# Mutating a helical minibinder against a DUF2507 protein

The starting design is a 70-residue minibinder that lays two helices and their connecting loop against a DUF2507 domain-containing protein from Bacillota.

Target sequence: MKNLYQTVMSDAAGAPYLPQLIIRDALIPELLGDDKGAIGYWAGKSLARKFPLGNPKDAAIFFQQVGFGTLTLLKQTGEMTRWQLSGEPVKFRKQLKADNDFTLEAGFLAEMMAQQLGISAEAELVETSRKLRDQAVTFDVYTDPSDVIPDYDAPTPLDVIAPDTPETPDTPQQSK

Starting design: SKKEIIEKIASALGLLRAAERVEAMFNEDVKAKGRPASKLELKKFYKIYNHLIDKAIELLEEAIEEAKKQ

Predicted starting complex, target first:
Amino acid sequence: MKNLYQTVMSDAAGAPYLPQLIIRDALIPELLGDDKGAIGYWAGKSLARKFPLGNPKDAAIFFQQVGFGTLTLLKQTGEMTRWQLSGEPVKFRKQLKADNDFTLEAGFLAEMMAQQLGISAEAELVETSRKLRDQAVTFDVYTDPSDVIPDYDAPTPLDVIAPDTPETPDTPQQSK
Amino acid sequence: SKKEIIEKIASALGLLRAAERVEAMFNEDVKAKGRPASKLELKKFYKIYNHLIDKAIELLEEAIEEAKKQ
């Protein structure tokens, strides 16, 4: 815990992230014990059912709002979609533990895509390039077009509140 | 040492309880989709589930070997 505090608070950008990092990287491991990453994957799916997202743009906004990081769609084929997660939360969690788990985000992405596409989807964490591995994680979400999920099981997507007119000073806006 | 044996057993128990929870959560996922688990979904589940079981067995075997060194 002392290393978590010093790592985060020694960085000028750290203070806004300390609350979530204490909960996720100190408290949750204490409560769940060994190999909590496996539990995290299906917990991420459950979370996506509670916070359903209708499209990739809303997903990127939501990931920023909840402090998961900056979500970017890198590549999409018929059976695989590649996502990258980056930003300060990812950097801090990798500084705390180089092989820190991102299974919550992986499970969230898998379920989110199942909801959006109406077919089964499962995510894998994949190797990020050497240049980016300290500041980003990469997920491949595999889909099975032959396994259609009935639409009646998908929850209604959130009306994500976008900060297009910023009340924050760190995102300059084009004037109206 | 006895402390090391107890720690290995406790860790193995934690992994087995994690496997039980993973199975329960997987079953809820399948139920929410309203059809039997697909090949892709089963592959993901068993990859993780079997890993937890294998790690628990490894720790228990290590605990047994440590206990034999009494």
């Amino acid at each position: 815990m002392k290393n978590l505090y010093q790592t985060v608070m020694s960085d000028a950008a750290g203070a806004p992230y300390l609350p979530q990092l204490i909960i996720r990287d100190a408290l949750i491991p204490e409560l769940l014990g060994d190999d909590k990453g496996a539990i995290g994957y299906w917990a991420g799916k459950s979370l996506a059912r509670k916070f359903p997202l209708g499209n990739p743009k809303d997903a990127a906004i939501f990931f920023q709002q909840v402090g998961f990081g900056t979500l970017t769609l890198l590549k999409q084929t018929g059976e695989m979609t590649r996502w990258q997660l980056s930003g300060e939360p990812v950097k801090f969690r990798k500084q705390l533990k180089a092989d820190n788990d991102f299974t919550l985000e992986a499970g969230f992405l898998a379920e989110m895509m199942a909801q959006q596409l109406g077919i089964s989807a499962e995510a894998e964490l994949v190797e990020t390039s050497r240049k980016l591995r300290d500041q980003a994680v990469t997920f491949d979400v595999y889909t099975d077009p032959s396994d259609v999920i009935p639409d009646y099981d998908a929850p209604t997507p959130l009306d994500v509140i976008a900060p297009d007119t910023p009340e924050t000073p760190d995102t300059p806006q084009q004037s109206k | 040492s006895k402390k090391e044996i107890i720690e290995k057993i406790a860790s193995a128990l934690g992994l087995l309880r994690a496997a039980e929870r993973v199975e329960a959560m997987f079953n809820e996922d399948v139920k929410a989709k309203g059809r039997p688990a697909s090949k892709l979904e089963l592959k993901k589940f068993y990859k993780i589930y079997n890993h937890l079981i294998d790690k628990a067995i490894e720790l228990l075997e290590e605990a047994i070997e440590e206990a034999k060194k009494q």

Binder residues V22, M25, F26, F45 and I48 gather around target W42, while the binder's loop reaches target D147. All structures and binding effects here are computed predictions, not measurements. Each design mutates the template, meaning the best binder so far.

## M25Y, L52S and K55H

Binder M25 rests against target I39, W42 and A43. L52 touches target D35 and A38, and K55 forms a salt bridge with that aspartate. Is the binder expected to bind better or worse after these mutations?

Prediction: Worse. Y25 keeps only target W42, S52 hydrogen-bonds to target D35, and H55 makes no lasting contact. Reduced nonpolar contact and the lost salt bridge may both contribute. The template stays.

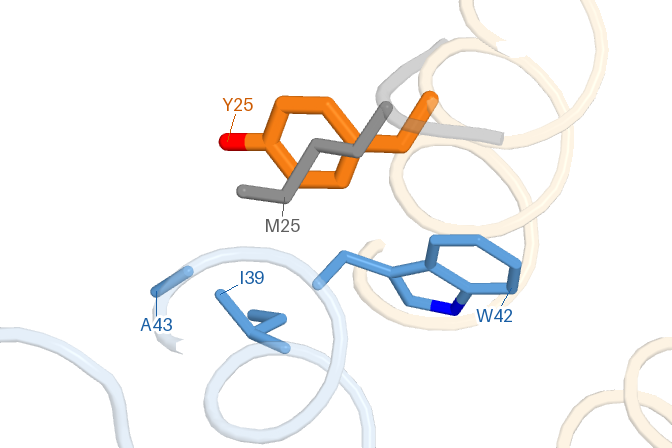
M25Y, with the old side chain gray, the new one orange, and target I39, W42 and A43 blue. These views use one predicted model apiece and draw its polar contacts as dashes; a bond that most other predictions lack is treated as absent in the text.

## S38D, L40P and I48Y

Binder S38 hydrogen-bonds to target D147, L40 lies against target A121, E122, Y142 and T143, and I48 meets target A38 and W42. Judge this design: does predicted binding drop?

Prediction: Yes, sharply. The binder cannot be placed reliably, so its new contacts are unknown. Charge repulsion from aspartate, backbone restriction by proline and crowding by tyrosine are all possible causes.

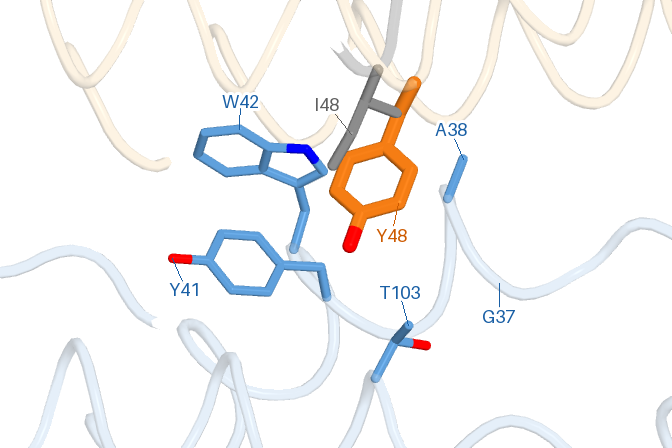
I48Y beside target A38, Y41 and W42.

## F26Y, D29Y and K44V

All three original residues touch target W42. Binder D29 also forms salt bridges with target K45 and R49, while K44 pairs with target E124 and hydrogen-bonds to the target's A123 backbone. What is the modelled binding outcome?

Prediction: A large reduction. No trustworthy arrangement emerges. The new side chains cannot form those salt bridges, a plausible cost, but no single mutation can be blamed.

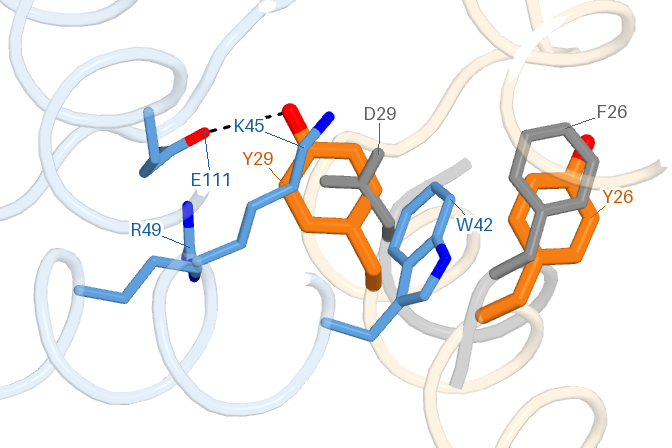
D29Y and F26Y with target W42, K45, R49 and E111.

## D29G and R35V

Binder D29 touches target W42 and pairs with target K45 and R49, while R35 pairs with target D147. Is this design expected to bind more weakly than the template, or more strongly?

Prediction: More weakly. G29 only grazes target R49, and V35 skims target I149 and P150. Binder E41 gains a salt bridge to target K45, apparently too little to replace those lost. The starting design remains the template.

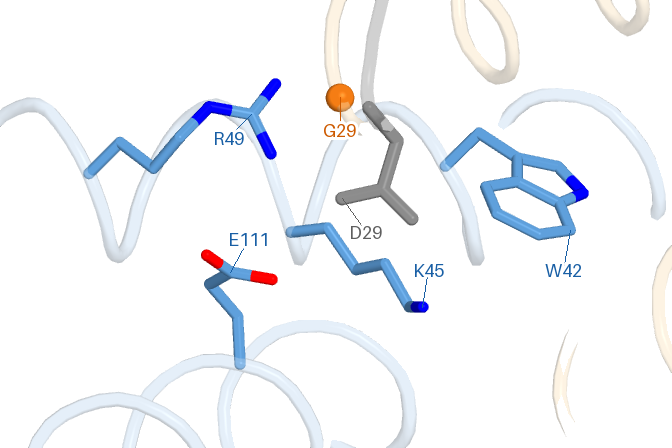
D29G among target W42, K45, R49 and E111.

## S11K and E41T

Binder S11 scarcely reaches target D34. E41 touches target S120 and sits near the target's acidic E122 and D147. Would the modelled binder bind better or worse after these mutations?

Prediction: Better. K11 forms a salt bridge with target D34, and T41 hydrogen-bonds to target E122. Either added attraction or relief from like-charge repulsion could explain the gain. Both mutations enter the template.

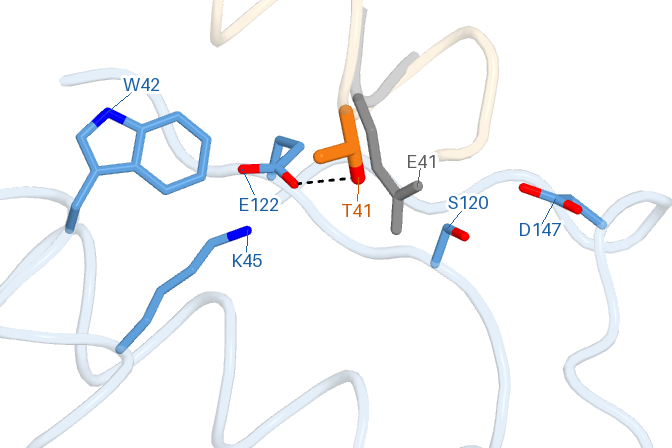
E41T with target S120, E122 and D147.

## D29N, K33Q and I48H

Binder D29 pairs with target K45 and R49 but lies near the target's acidic E111 and E122. Conversely, binder K33 pairs with target E111 but lies near those basic residues. I48 touches target A38, Y41 and W42. Does computed binding drop with these mutations?

Prediction: No, it climbs. N29 hydrogen-bonds to target K45 and E111, Q33 keeps contact with target I149 and Y152, and H48 hydrogen-bonds to target W42. Neutral amides may suit this patch of mixed charges, though the histidine could also be responsible. This design becomes the template.

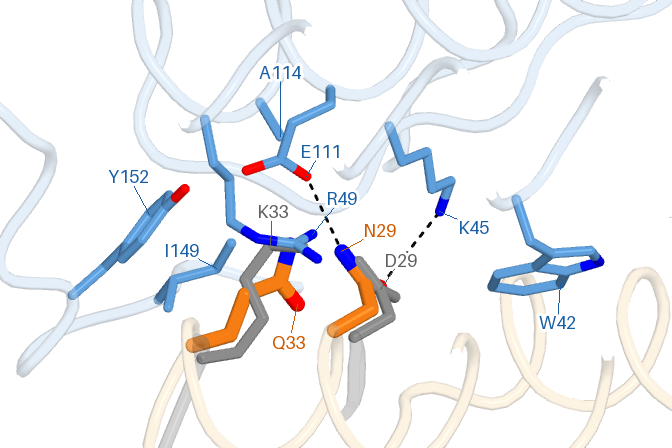
D29N and K33Q with target K45, R49, E111, I149 and Y152.

## E28Q, K47E and H48F

Binder E28 brushes target S46 and R49, K47 forms a salt bridge with target E124, and H48 hydrogen-bonds to target W42. What is the predicted effect on binding?

Prediction: A reduction. E47 faces a like charge in target E124, and F48 keeps histidine's neighbours without its hydrogen bond. Either could hurt, while Q28 remains peripheral. The template is unchanged.

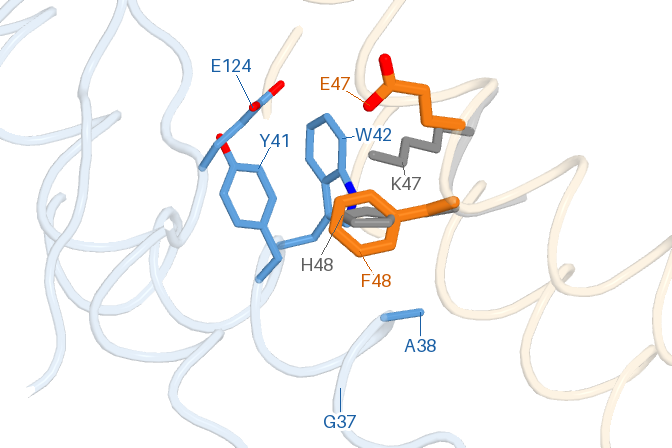
H48F and K47E with target A38, Y41, W42 and E124.

## T41Q and H48V

Binder T41 hydrogen-bonds to target E122. H48 lies against target A38 and Y41 while bonding to target W42. Would predicted binding be weaker than the template's, or stronger?

Prediction: Much weaker. Q41 still touches target W42 and E122, but V48 reaches only target A38, and both hydrogen bonds disappear. Binder V22 also loses target W42. New hydrogen bonds from binder N29 apparently cannot offset this looser centre.

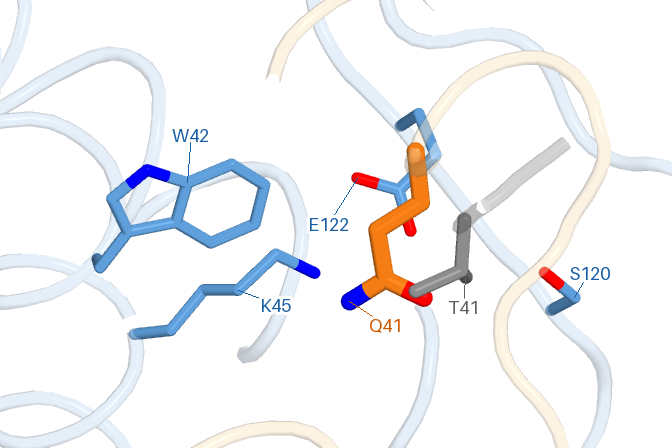
T41Q beside target W42, K45, S120 and E122.

## L15I, E28D and L40M

Binder L15 touches target D35, E28 skims target S46 and R49, and L40 rests along target S120, A121 and E122. Should we expect better or worse binding after these mutations?

Prediction: Neither, it should be similar. I15 keeps target D35, D28 stays marginal, and M40 adds target Y142. These conservative swaps probably preserve the chemistry that matters. None is carried forward.

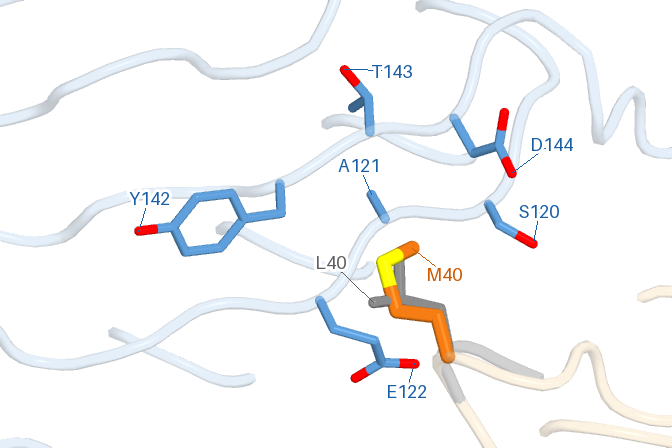
L40M with target S120, A121, E122 and Y142.

## N29D, P36K and H48V

Binder N29 hydrogen-bonds to target K45 and E111, P36 has no stable partner, and H48 bonds to target W42. Judge this combination: does modelled binding drop?

Prediction: Yes, steeply. D29 regains salt bridges to target K45 and R49, along with acidic neighbours, and K36 stays unengaged. V48 again touches only target A38. Valine's presence in another large loss makes it suspect, although it is never tested alone.

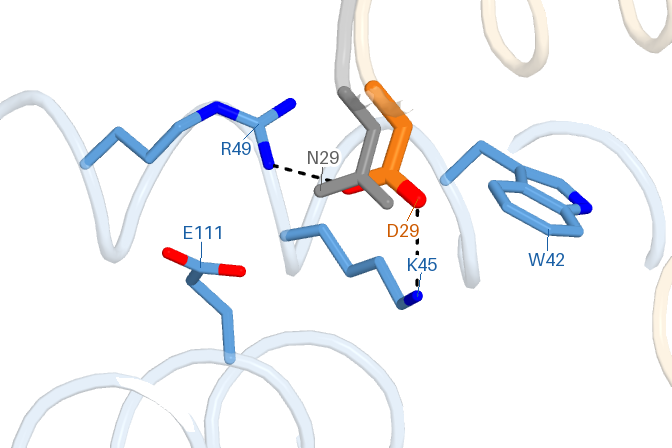
N29D among target W42, K45, R49 and E111.

## Q33K, K44R and H48D

Binder Q33 touches target I149 and Y152. K44 spans target Y41, W42, E122, A123 and E124, and H48 hydrogen-bonds to target W42. What is the computed binding outcome?

Prediction: No meaningful shift. K33 gains a salt bridge to target E111. R44 loses the bridge to target E124 but keeps the bond to the target's A123 backbone, and D48 still hydrogen-bonds to target W42. Preserving these hydrogen bonds may matter more than residue identity. The template stays.

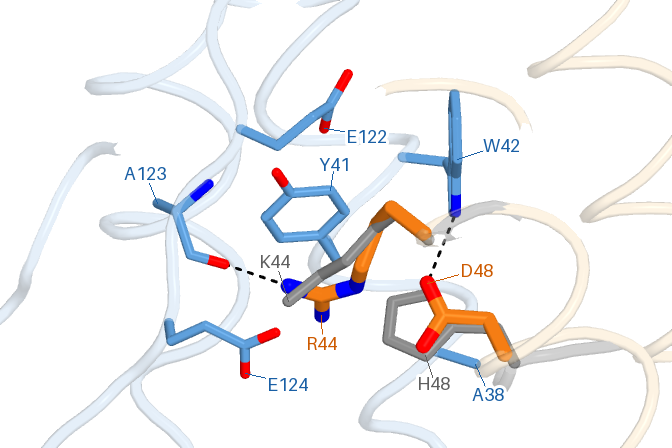
K44R and H48D with target Y41, W42, A123 and E124.

## A10E, L13I and S38K

Binder A10 and L13 make no persistent target contact, while S38 hydrogen-bonds to target S120 and D147. Is this design predicted to bind more weakly or more strongly?

Prediction: More strongly. K38 leans against target D147 without serine's hydrogen bonds, and E10 and I13 stay off the interface. Binder Q33 gains a hydrogen bond to target E111, and L40 gains target Y142 and T143. Lysine may suit the acidic surroundings, but the contacts do not settle the cause. All three mutations are kept.

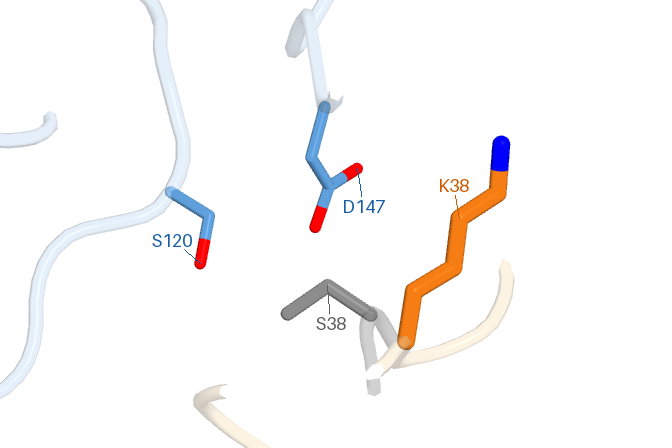
S38K beside target S120 and D147.

## L15V and A32G

Binder L15 now only brushes target D35, and A32 sits against target R49. Would predicted binding be better or worse with these smaller residues?

Prediction: Worse. V15 remains marginal, while G32 loses target R49 and merely grazes target Y152. Glycine removes a contacting methyl group, and both mutations may make the helix less stable. Neither is kept.

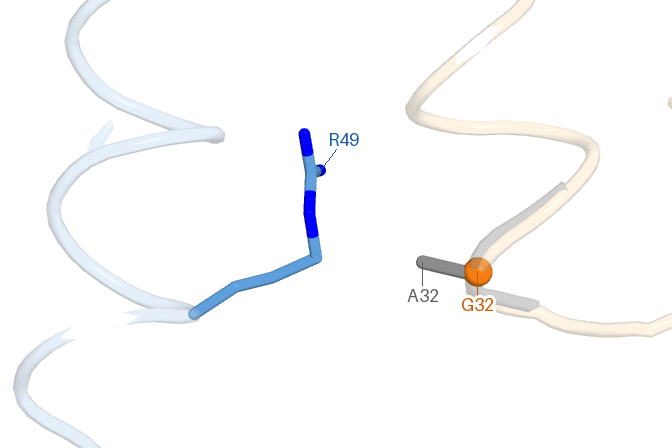
A32G beside target R49.

## L40Y and K44I

Binder L40 touches target E122, Y142, T143 and D144. K44 bonds to the target's A123 backbone and pairs with target E124. Judge this pair: does computed binding drop?

Prediction: Yes, it drops. Y40 hydrogen-bonds to target E124 but loses target T143 and D144. I44 retains only target Y41 and E122, and binder K47 also loses its salt bridge. The missing polar links are a likely cost. The template stands.

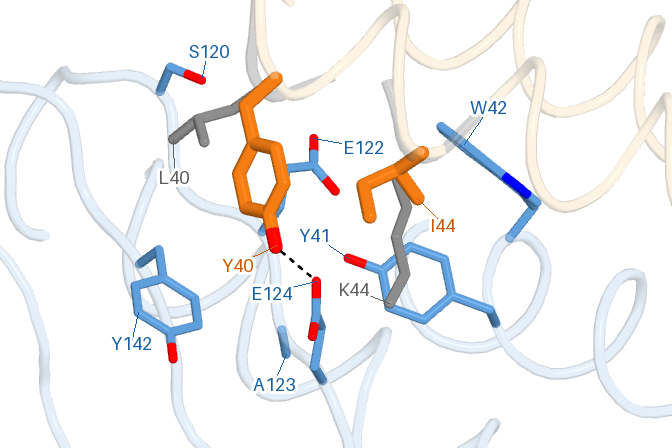
K44I and L40Y with target Y41, E122, A123, E124 and Y142.

## Q33V, R35L and K38H

Binder Q33 hydrogen-bonds to target E111. R35 lies along target I149 and P150 and pairs with target D147, which binder K38 also touches. What is the expected binding outcome?

Prediction: A large reduction. V33 touches target I149 and Y152, but both it and binder N29 lack the bond to target E111. L35 disengages. H38 hydrogen-bonds to target D147, apparently without making up for these losses, and the mutations are dropped.

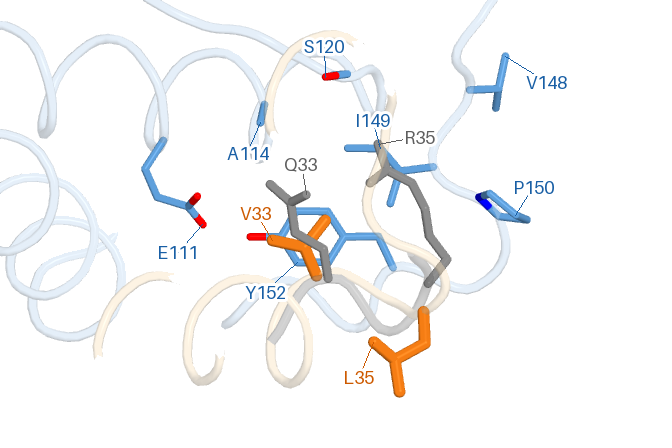
Q33V and R35L with target E111, I149, P150 and Y152.

## What this target wants

The best design carries A10E, S11K, L13I, D29N, K33Q, S38K, E41T and I48H. It has a confidently modelled interface and is predicted to bind far better than the start.

Final sequence: SKKEIIEKIEKAIGLLRAAERVEAMFNENVKAQGRPAKKLTLKKFYKHYNHLIDKAIELLEEAIEEAKKQ

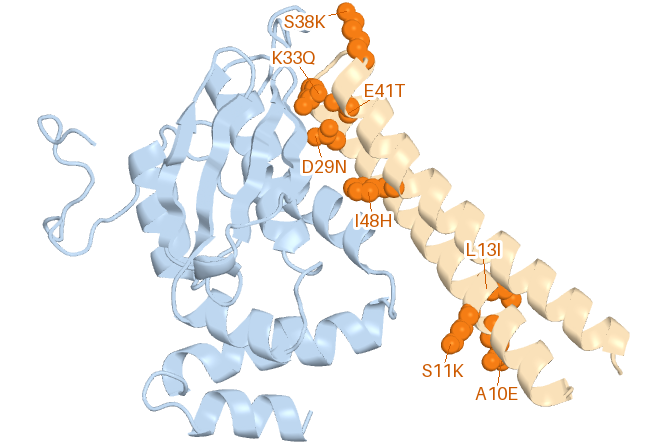
The final complex, with the target pale blue, the binder pale orange and side chains that differ from the start as orange spheres.

Because mutations come in groups, preferences at single positions are inferences. Around target A38, I39 and W42, the predictions favor keeping nonpolar binder residues V22, M25, F26 and F45, with a hydrogen-bonding residue such as histidine at 48. They favor neutral amides at binder positions 29 and 33, where target charges are mixed, and a small polar threonine at 41.

Along the target's acidic surface, they favor basic binder residues: R35 and K38 near target D147, K47 near target E124, and K55 near target D35. At binder position 44, lysine or arginine can reach the target backbone, while leucine or methionine fits at 40.

The predictions disfavor binders with glycine at 29 or 32, nonpolar residues at 35 or 44, acids at 38, 41 or 47, proline at 40, or valine, phenylalanine or tyrosine at 48.